# Fitting a nanobody to a RelE/ParE family toxin

This site posed a mixed chemical problem: leucines and isoleucines, mostly on helices, lay beside charged lysines and an aspartate. A binder had to cover the nonpolar surface while accommodating those charges. The target was a type II toxin-antitoxin system RelE/ParE family toxin from Fastidiosibacteraceae, possibly just one domain of it. All structures and binding effects here are model predictions, not experimental findings.

Target sequence: MRNYKIKKFASESKHISDADLKETLNYFASLDDLGKQRYSLGGSLYKLKVATDNKGKSGSSRTIIVFSDGVVCYWVHCFKKNEKENFTKRELVDFKKLSSILLSLSDSDVQTLIADKKLFEVI

Starting nanobody: QVQLVETGGGLVQPGGSLRLSCAASGFLFRLAPIGWARQVPGKGLEWVSYIILDVIRNYQDSVKGRFTISRDNAKSTVYLQMNSLKPEDTAVYYCATSDDLFEGLGFPDSWGQGTQVTVSS

The two are predicted to dock like this:
Amino acid sequence: MRNYKIKKFASESKHISDADLKETLNYFASLDDLGKQRYSLGGSLYKLKVATDNKGKSGSSRTIIVFSDGVVCYWVHCFKKNEKENFTKRELVDFKKLSSILLSLSDSDVQTLIADKKLFEVI
Amino acid sequence: QVQLVETGGGLVQPGGSLRLSCAASGFLFRLAPIGWARQVPGKGLEWVSYIILDVIRNYQDSVKGRFTISRDNAKSTVYLQMNSLKPEDTAVYYCATSDDLFEGLGFPDSWGQGTQVTVSS
């Protein structure tokens, strides 16, 4: 499954390793459809908690992903629980627009955006 | 070199129609958010409509239902079909683009020279 982060997420998530992102995604992807639905925000959007170890302190970050099972994951937003508890309907509409954009990208489009440093592969 | 060239402006009576075209070159047209802004006399610059890929089309509330944005990727051209025109639509219309696909139009990087639309009896 292809795994990417948009530039804004990369800037928000400097405290999260790619390994932590991959571990979280692997767990989420292993869930059945009912299990995945518990994290759903609708429109191929999911809210995931990523556990981190930052300077010897355990922590977690809330993340928003655009996910197509067996196909692709895009990491689009990162925040801490104390910064944001719930999204407004307007914010969710904006994320759903971003989901439509991301899910319409071809493999060639993705490679172009990586070359232009707008998108990064999670390794 | 990014170039945006607007055409299709002119003088039209209220209730009339115009179709604006924006011919684009010098960038990867498909992935660029592109749209129309207008300079209304006495009001400054305001967004009218924008298109992202073929999946997002957005309009200022005052033009919804009257204006339609579309694109032709093969011709690298964006269109604004303007119907039921009103005197308040009188403005210089600019084509504009951004290199930030994921932030929407945000702050456009490139602008055309503009085309005058005048709606008057």

Numbering runs sequentially along each chain, without an antibody scheme. Initially, the binder's CDR1 loop met target D109, T112 and L113, CDR2 gathered around target I101, and CDR3 reached a nonpolar patch and target K118. Each step changed the best design so far, called the reference.

## 1. L31->M and L101->A

The variant with L31->M and L101->A showed a large loss in predicted affinity. In the binder, L31 (CDR1) had rested against target D109, T112 and L113, and L101 (CDR3) against target I101 and L113. The variant could not be placed reliably. Losing both branched side chains may have weakened the cover over target L113, but neither change could be blamed alone.

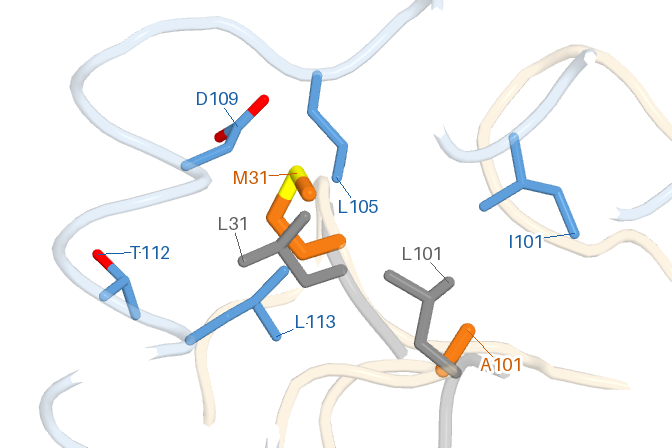
L31->M and L101->A are overlaid on the earlier pose near target I101, L105, D109, T112 and L113, with old side chains gray, new ones orange and target residues blue. Only one of the repeated predictions is pictured each time, with dashes for its possible hydrogen bonds; some don't hold up in repeat predictions, and the text doesn't count them.

## 2. I56->D

Binding was evaluated for I56->D, which hurt it in the model. The CDR2 aspartate still touched target K97 and I101, as isoleucine had, but formed no salt bridge. Binder N58 gained a hydrogen bond to target K97, while binder D99 lost its backbone hydrogen bond to target K118 and binder F102 left target I101. A charge beside nonpolar I101 was plausibly costly.

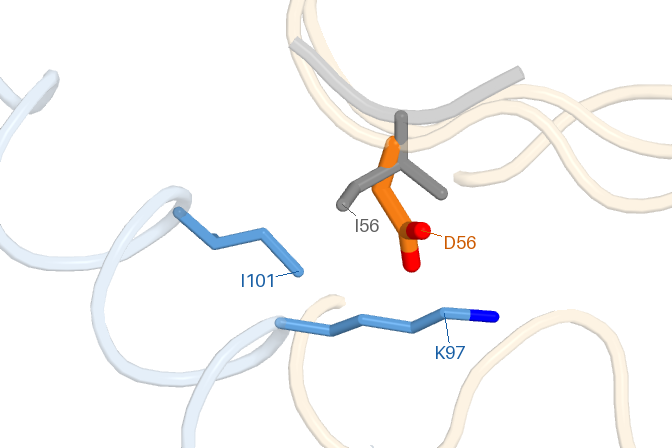
I56->D is shown with target K97 and I101.

## 3. R30->K

Computed against the reference, R30->K was strongly negative for binding. The CDR1 arginine had formed a salt bridge with target D109, and lysine yielded no dependable pose. Charge alone was apparently insufficient: arginine's longer reach and flat, hydrogen-bonding tip may have mattered.

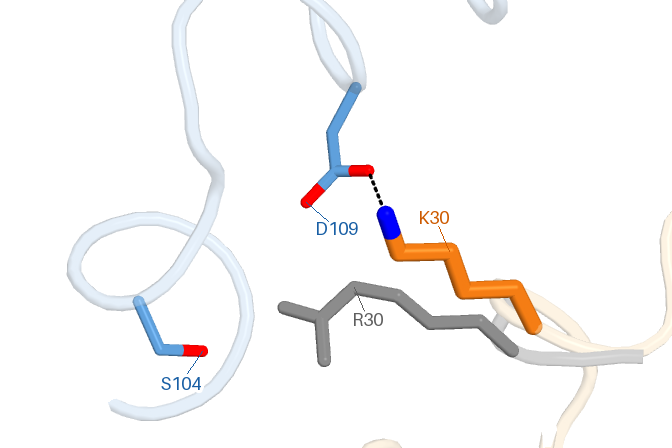
R30->K is shown with target S104 and D109.

## 4. F102->Y

Relative to the reference, F102->Y was predicted to bind far worse. The CDR3 phenylalanine had nestled among target I6, L98, I101, L102, K118 and L119. With tyrosine, the binding position became uncertain. The added hydroxyl probably lacked room or a polar partner in this largely hydrocarbon patch.

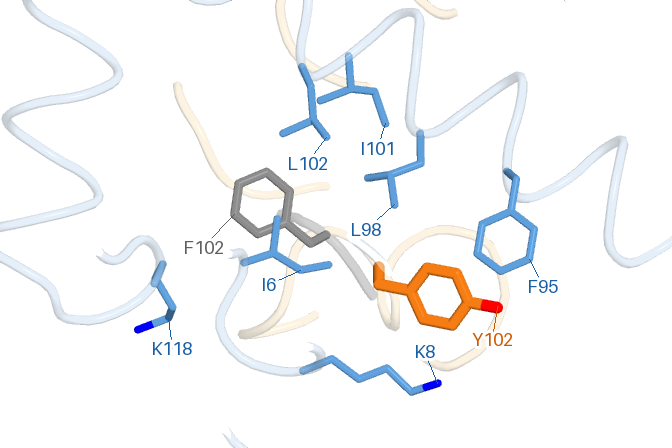
F102->Y is shown with target I6, L98, I101, L102 and K118.

## 5. L53->E

The variant L53->E suffered a large drop in predicted affinity. The CDR2 leucine had leaned on target I101, and glutamate left no trustworthy arrangement. A carboxylate there would likely have shed water with nothing to compensate.

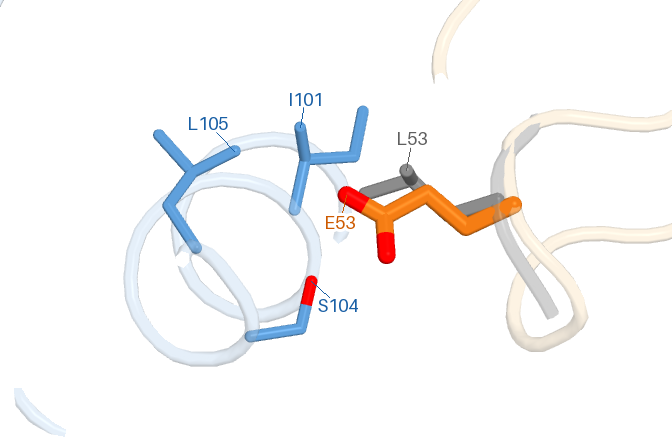
L53->E is overlaid on the earlier pose near target I101, S104 and L105.

## 6. L101->P

Binding was modelled for L101->P, which helped, and the variant became the reference. Proline kept leucine's contact with target L113 but gave up target I101. Binder D100 now touched target K118, binder F102 reached target L113, and binder N58 hydrogen-bonded to target K97, although binder D99 lost its backbone bond to target K118. Proline restricts the backbone, so it may have held CDR3 in a favorable shape.

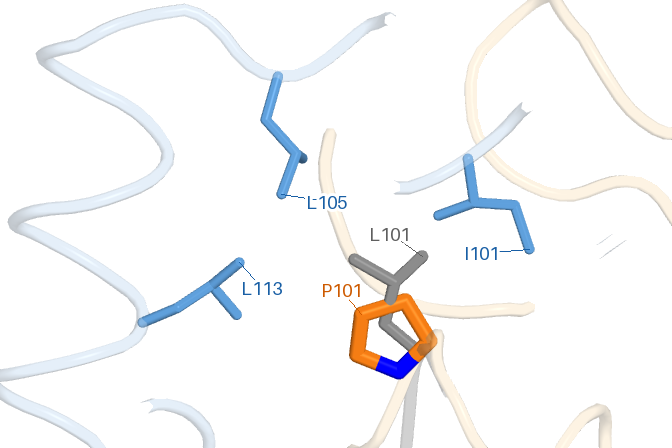
L101->P is shown with target I101, L105 and L113.

## 7. G104->I

The computed outcome of G104->I was sharply negative for binding. The CDR3 glycine had no lasting target contact, whereas isoleucine pressed against target K97. Binder Y50 gained a hydrogen bond to that lysine and binder L105 met target D94. However, binder N58 lost its bond to target K97, and binder V55 left target I101. The bulk may have displaced CDR2, or the loop may have needed glycine's flexibility.

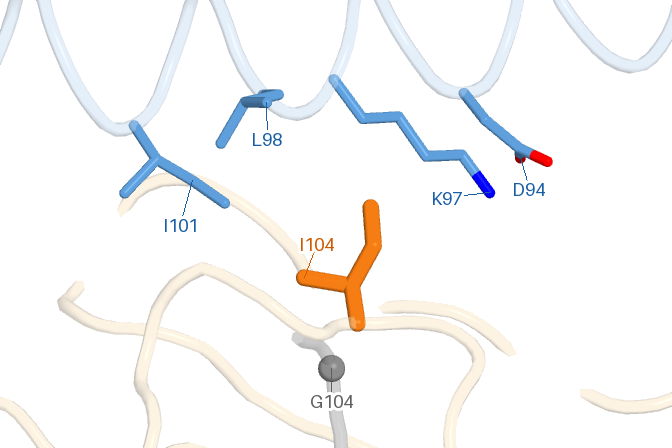
G104->I is shown with target D94, K97, L98 and I101.

## 8. I52->Y

Compared with the reference, I52->Y was expected to bind worse. Both CDR2 side chains lay against target I101. With tyrosine, binder P101 moved from target L113 to K118, binder D100 lost target K118, and binder L28 met target D116. The larger ring seemed to shift the neighboring loops into a poorer fit.

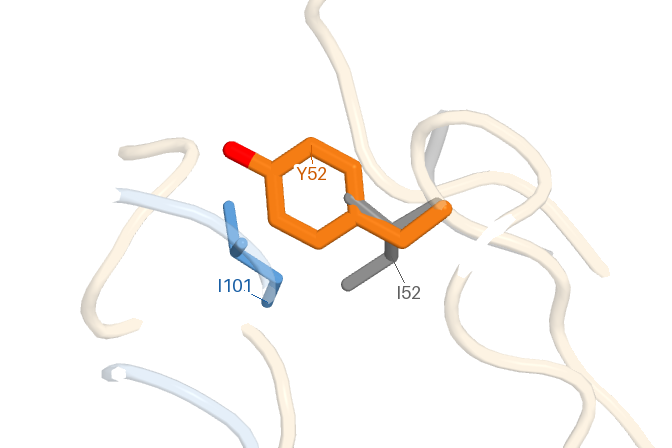
I52->Y is shown with target I101.

## 9. I56->K

The variant I56->K brought a steep loss in predicted affinity. Isoleucine had covered target K97 and I101, but lysine produced no credible pose. Both charges had now fared poorly here, and repulsion from target K97 may explain why the positive one did worse.

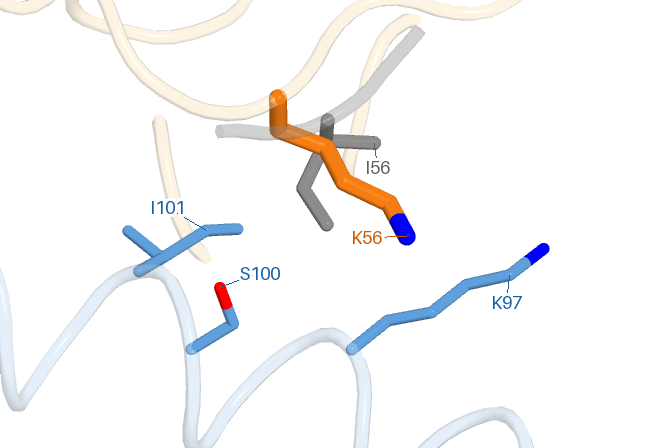
I56->K is shown with target K97, S100 and I101.

## 10. L28->V and N58->R

Binding was evaluated for L28->V with N58->R, which together hurt it in the model. In CDR1, valine lost leucine's marginal contact with target D116. In CDR2, arginine replaced asparagine's hydrogen bond to target K97 with a close approach between positive charges. Repulsion was a plausible cause, though the changes were not separated.

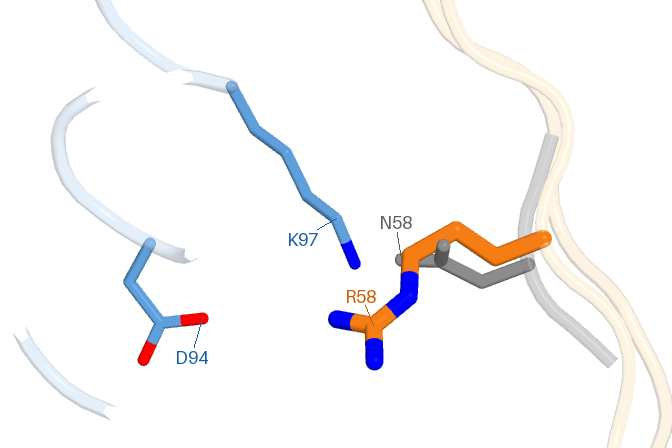
N58->R is shown with target D94 and K97.

## 11. R30->I

Computed against the reference, R30->I was heavily negative for binding. Isoleucine could not replace the salt bridge to target D109, and no convincing pose emerged. Together with the lysine result, this suggested a need for arginine specifically.

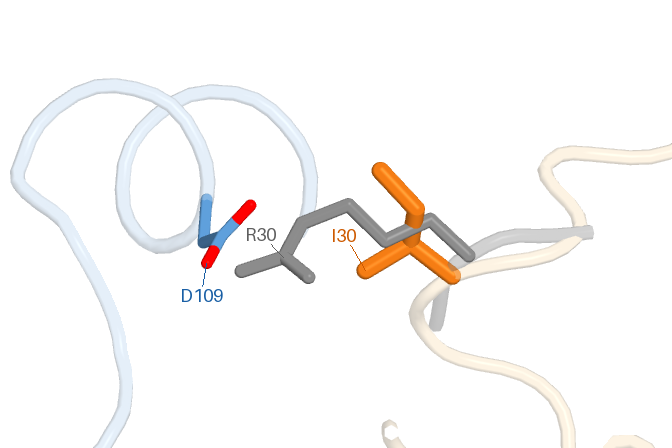
R30->I is overlaid on the earlier pose near target D109.

## 12. I56->N

Relative to the reference, I56->N was predicted to bind about the same and was not carried forward. Asparagine kept contact with target I101 but not K97, while binder V55 picked up target S104. Since a neutral amide was tolerated, charge rather than polarity seemed to be the earlier problem at this position.

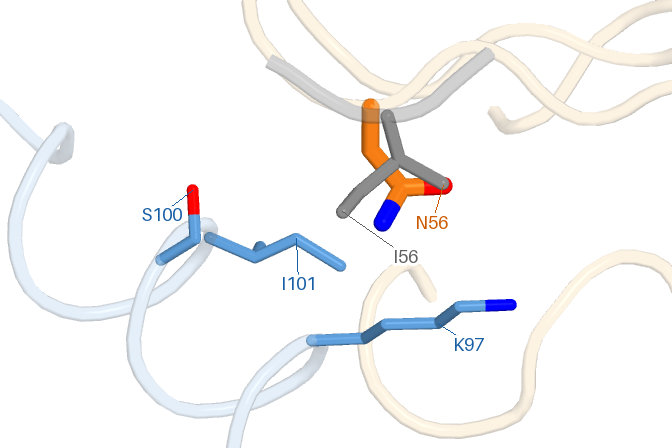
I56->N is shown with target K97, S100 and I101.

## 13. P101->S

The variant P101->S showed a large fall in predicted affinity. Proline had sat against target L113, and with serine the complex could not be modelled with confidence. Serine offered neither proline's rigidity nor leucine's nonpolar surface, a shortfall that alanine may have shared in step 1.

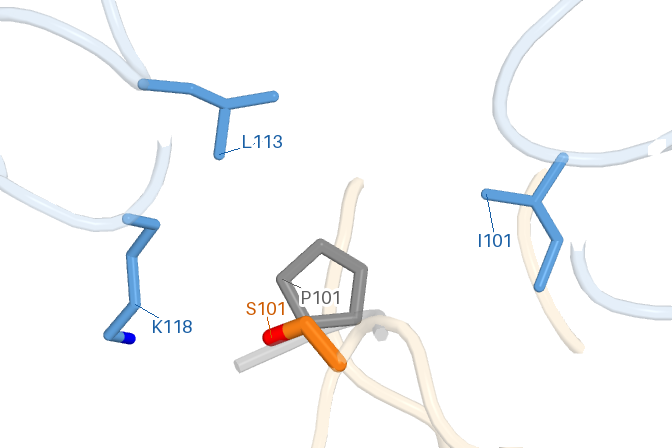
P101->S is shown with target I101, L113 and K118.

## 14. D100->N and F102->L

Binding was modelled for D100->N with F102->L, which helped, and both changes entered the reference. Asparagine kept aspartate's contact with target K118. Leucine retained target I6, L98 and L102 but gave up phenylalanine's contacts with target I101, L105, L113, K118 and L119. Binder N58 also lost its hydrogen bond to target K97.

These losses did not explain the gain. A compact, nonpolar leucine may have fitted more easily than either aromatic ring, but neither CDR3 change could be credited alone.

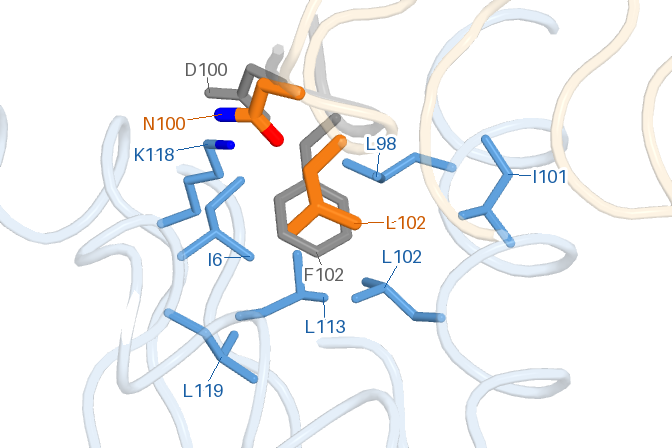
D100->N and F102->L are shown with target I6, L98, I101, L102, L113, K118 and L119.

## 15. N58->D

The computed outcome of N58->D was positive for binding, making this variant the reference. Asparagine had only grazed target K97, whereas aspartate formed a salt bridge with it. That pairing apparently outweighed the separation of binder L53 from target I101 and binder V55 from target S100. It also fitted the suspected repulsion with arginine in step 10.

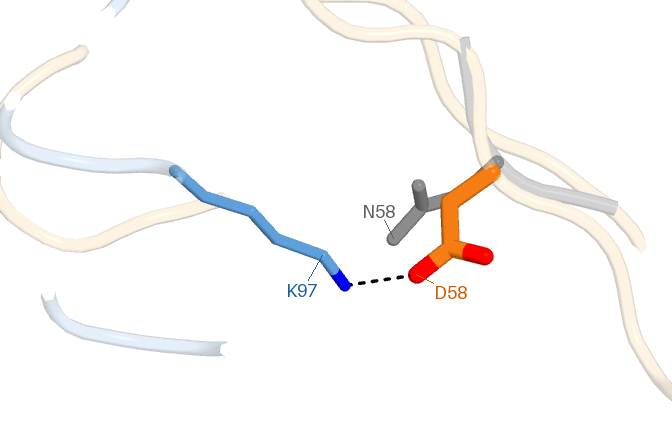
N58->D is shown with target K97.

## 16. V55->D

Relative to the reference, V55->D was expected to bind worse. The CDR2 valine had touched target I101, but aspartate found no stable partner, and binder I56 came away from target K97 and I101. Binder L31 traded target T112 for L105, and binder Y50 met and hydrogen-bonded to target K97. The charge probably loosened CDR2's nonpolar cover.

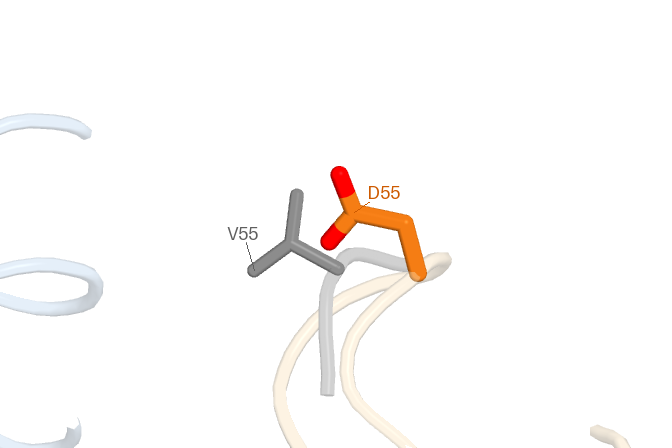
V55->D is shown with the old binder overlaid on the new pose and no target residue near enough to draw.

## 17. P108->M

The variant P108->M lost predicted affinity. Neither CDR3 side chain touched the target consistently, and binder Y50 gained a hydrogen bond to target K97, so contacts did not explain the loss. Proline may have supported the loop's shape.

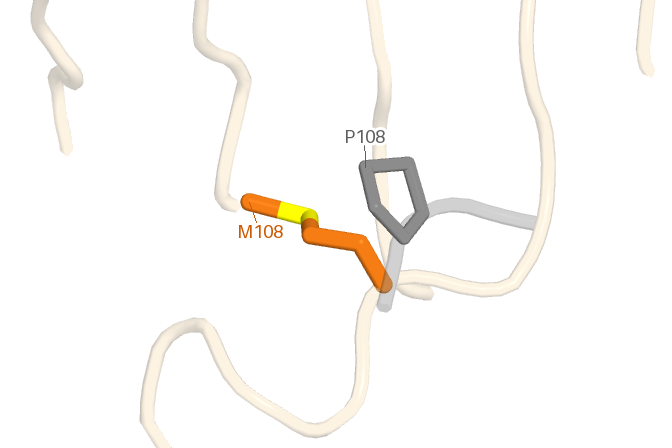
P108->M is shown with no target residue near enough to draw.

## The resulting design

The best design came from step 15 and carried N58->D, D100->N, L101->P and F102->L. It was predicted to bind far better than the start, with a confidently modelled interface.

Final nanobody: QVQLVETGGGLVQPGGSLRLSCAASGFLFRLAPIGWARQVPGKGLEWVSYIILDVIRDYQDSVKGRFTISRDNAKSTVYLQMNSLKPEDTAVYYCATSDNPLEGLGFPDSWGQGTQVTVSS

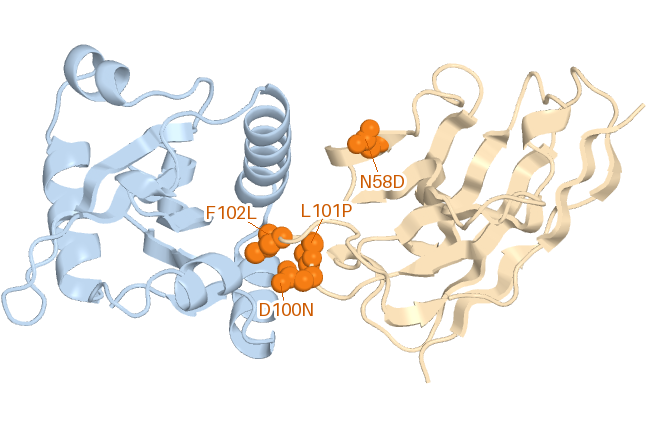
The final complex is shown with the target pale blue, the binder pale orange and side chains differing from the start as orange spheres.

## What this target wants

The predictions favored nonpolar contacts flanked by salt bridges. Binder R30 paired with target D109, binder D58 with target K97, and binder D99, never varied, with target K118. Between them, binder L31 and P101 covered target L113, while binder I52, V55 and I56 covered target I101. Binder position 56 also accepted neutral asparagine. Leucine at binder 102, introduced together with N100, suited target I6, L98 and L102.

The predictions disfavored replacing binder R30, even with lysine, and placing the tested charges at binder 53, 55 or 56. They also argued against positive charge facing target K97, tyrosine at binder 52 or 102, serine at binder 101, and disturbing binder G104 or P108, which may have shaped CDR3 without steadily touching the target.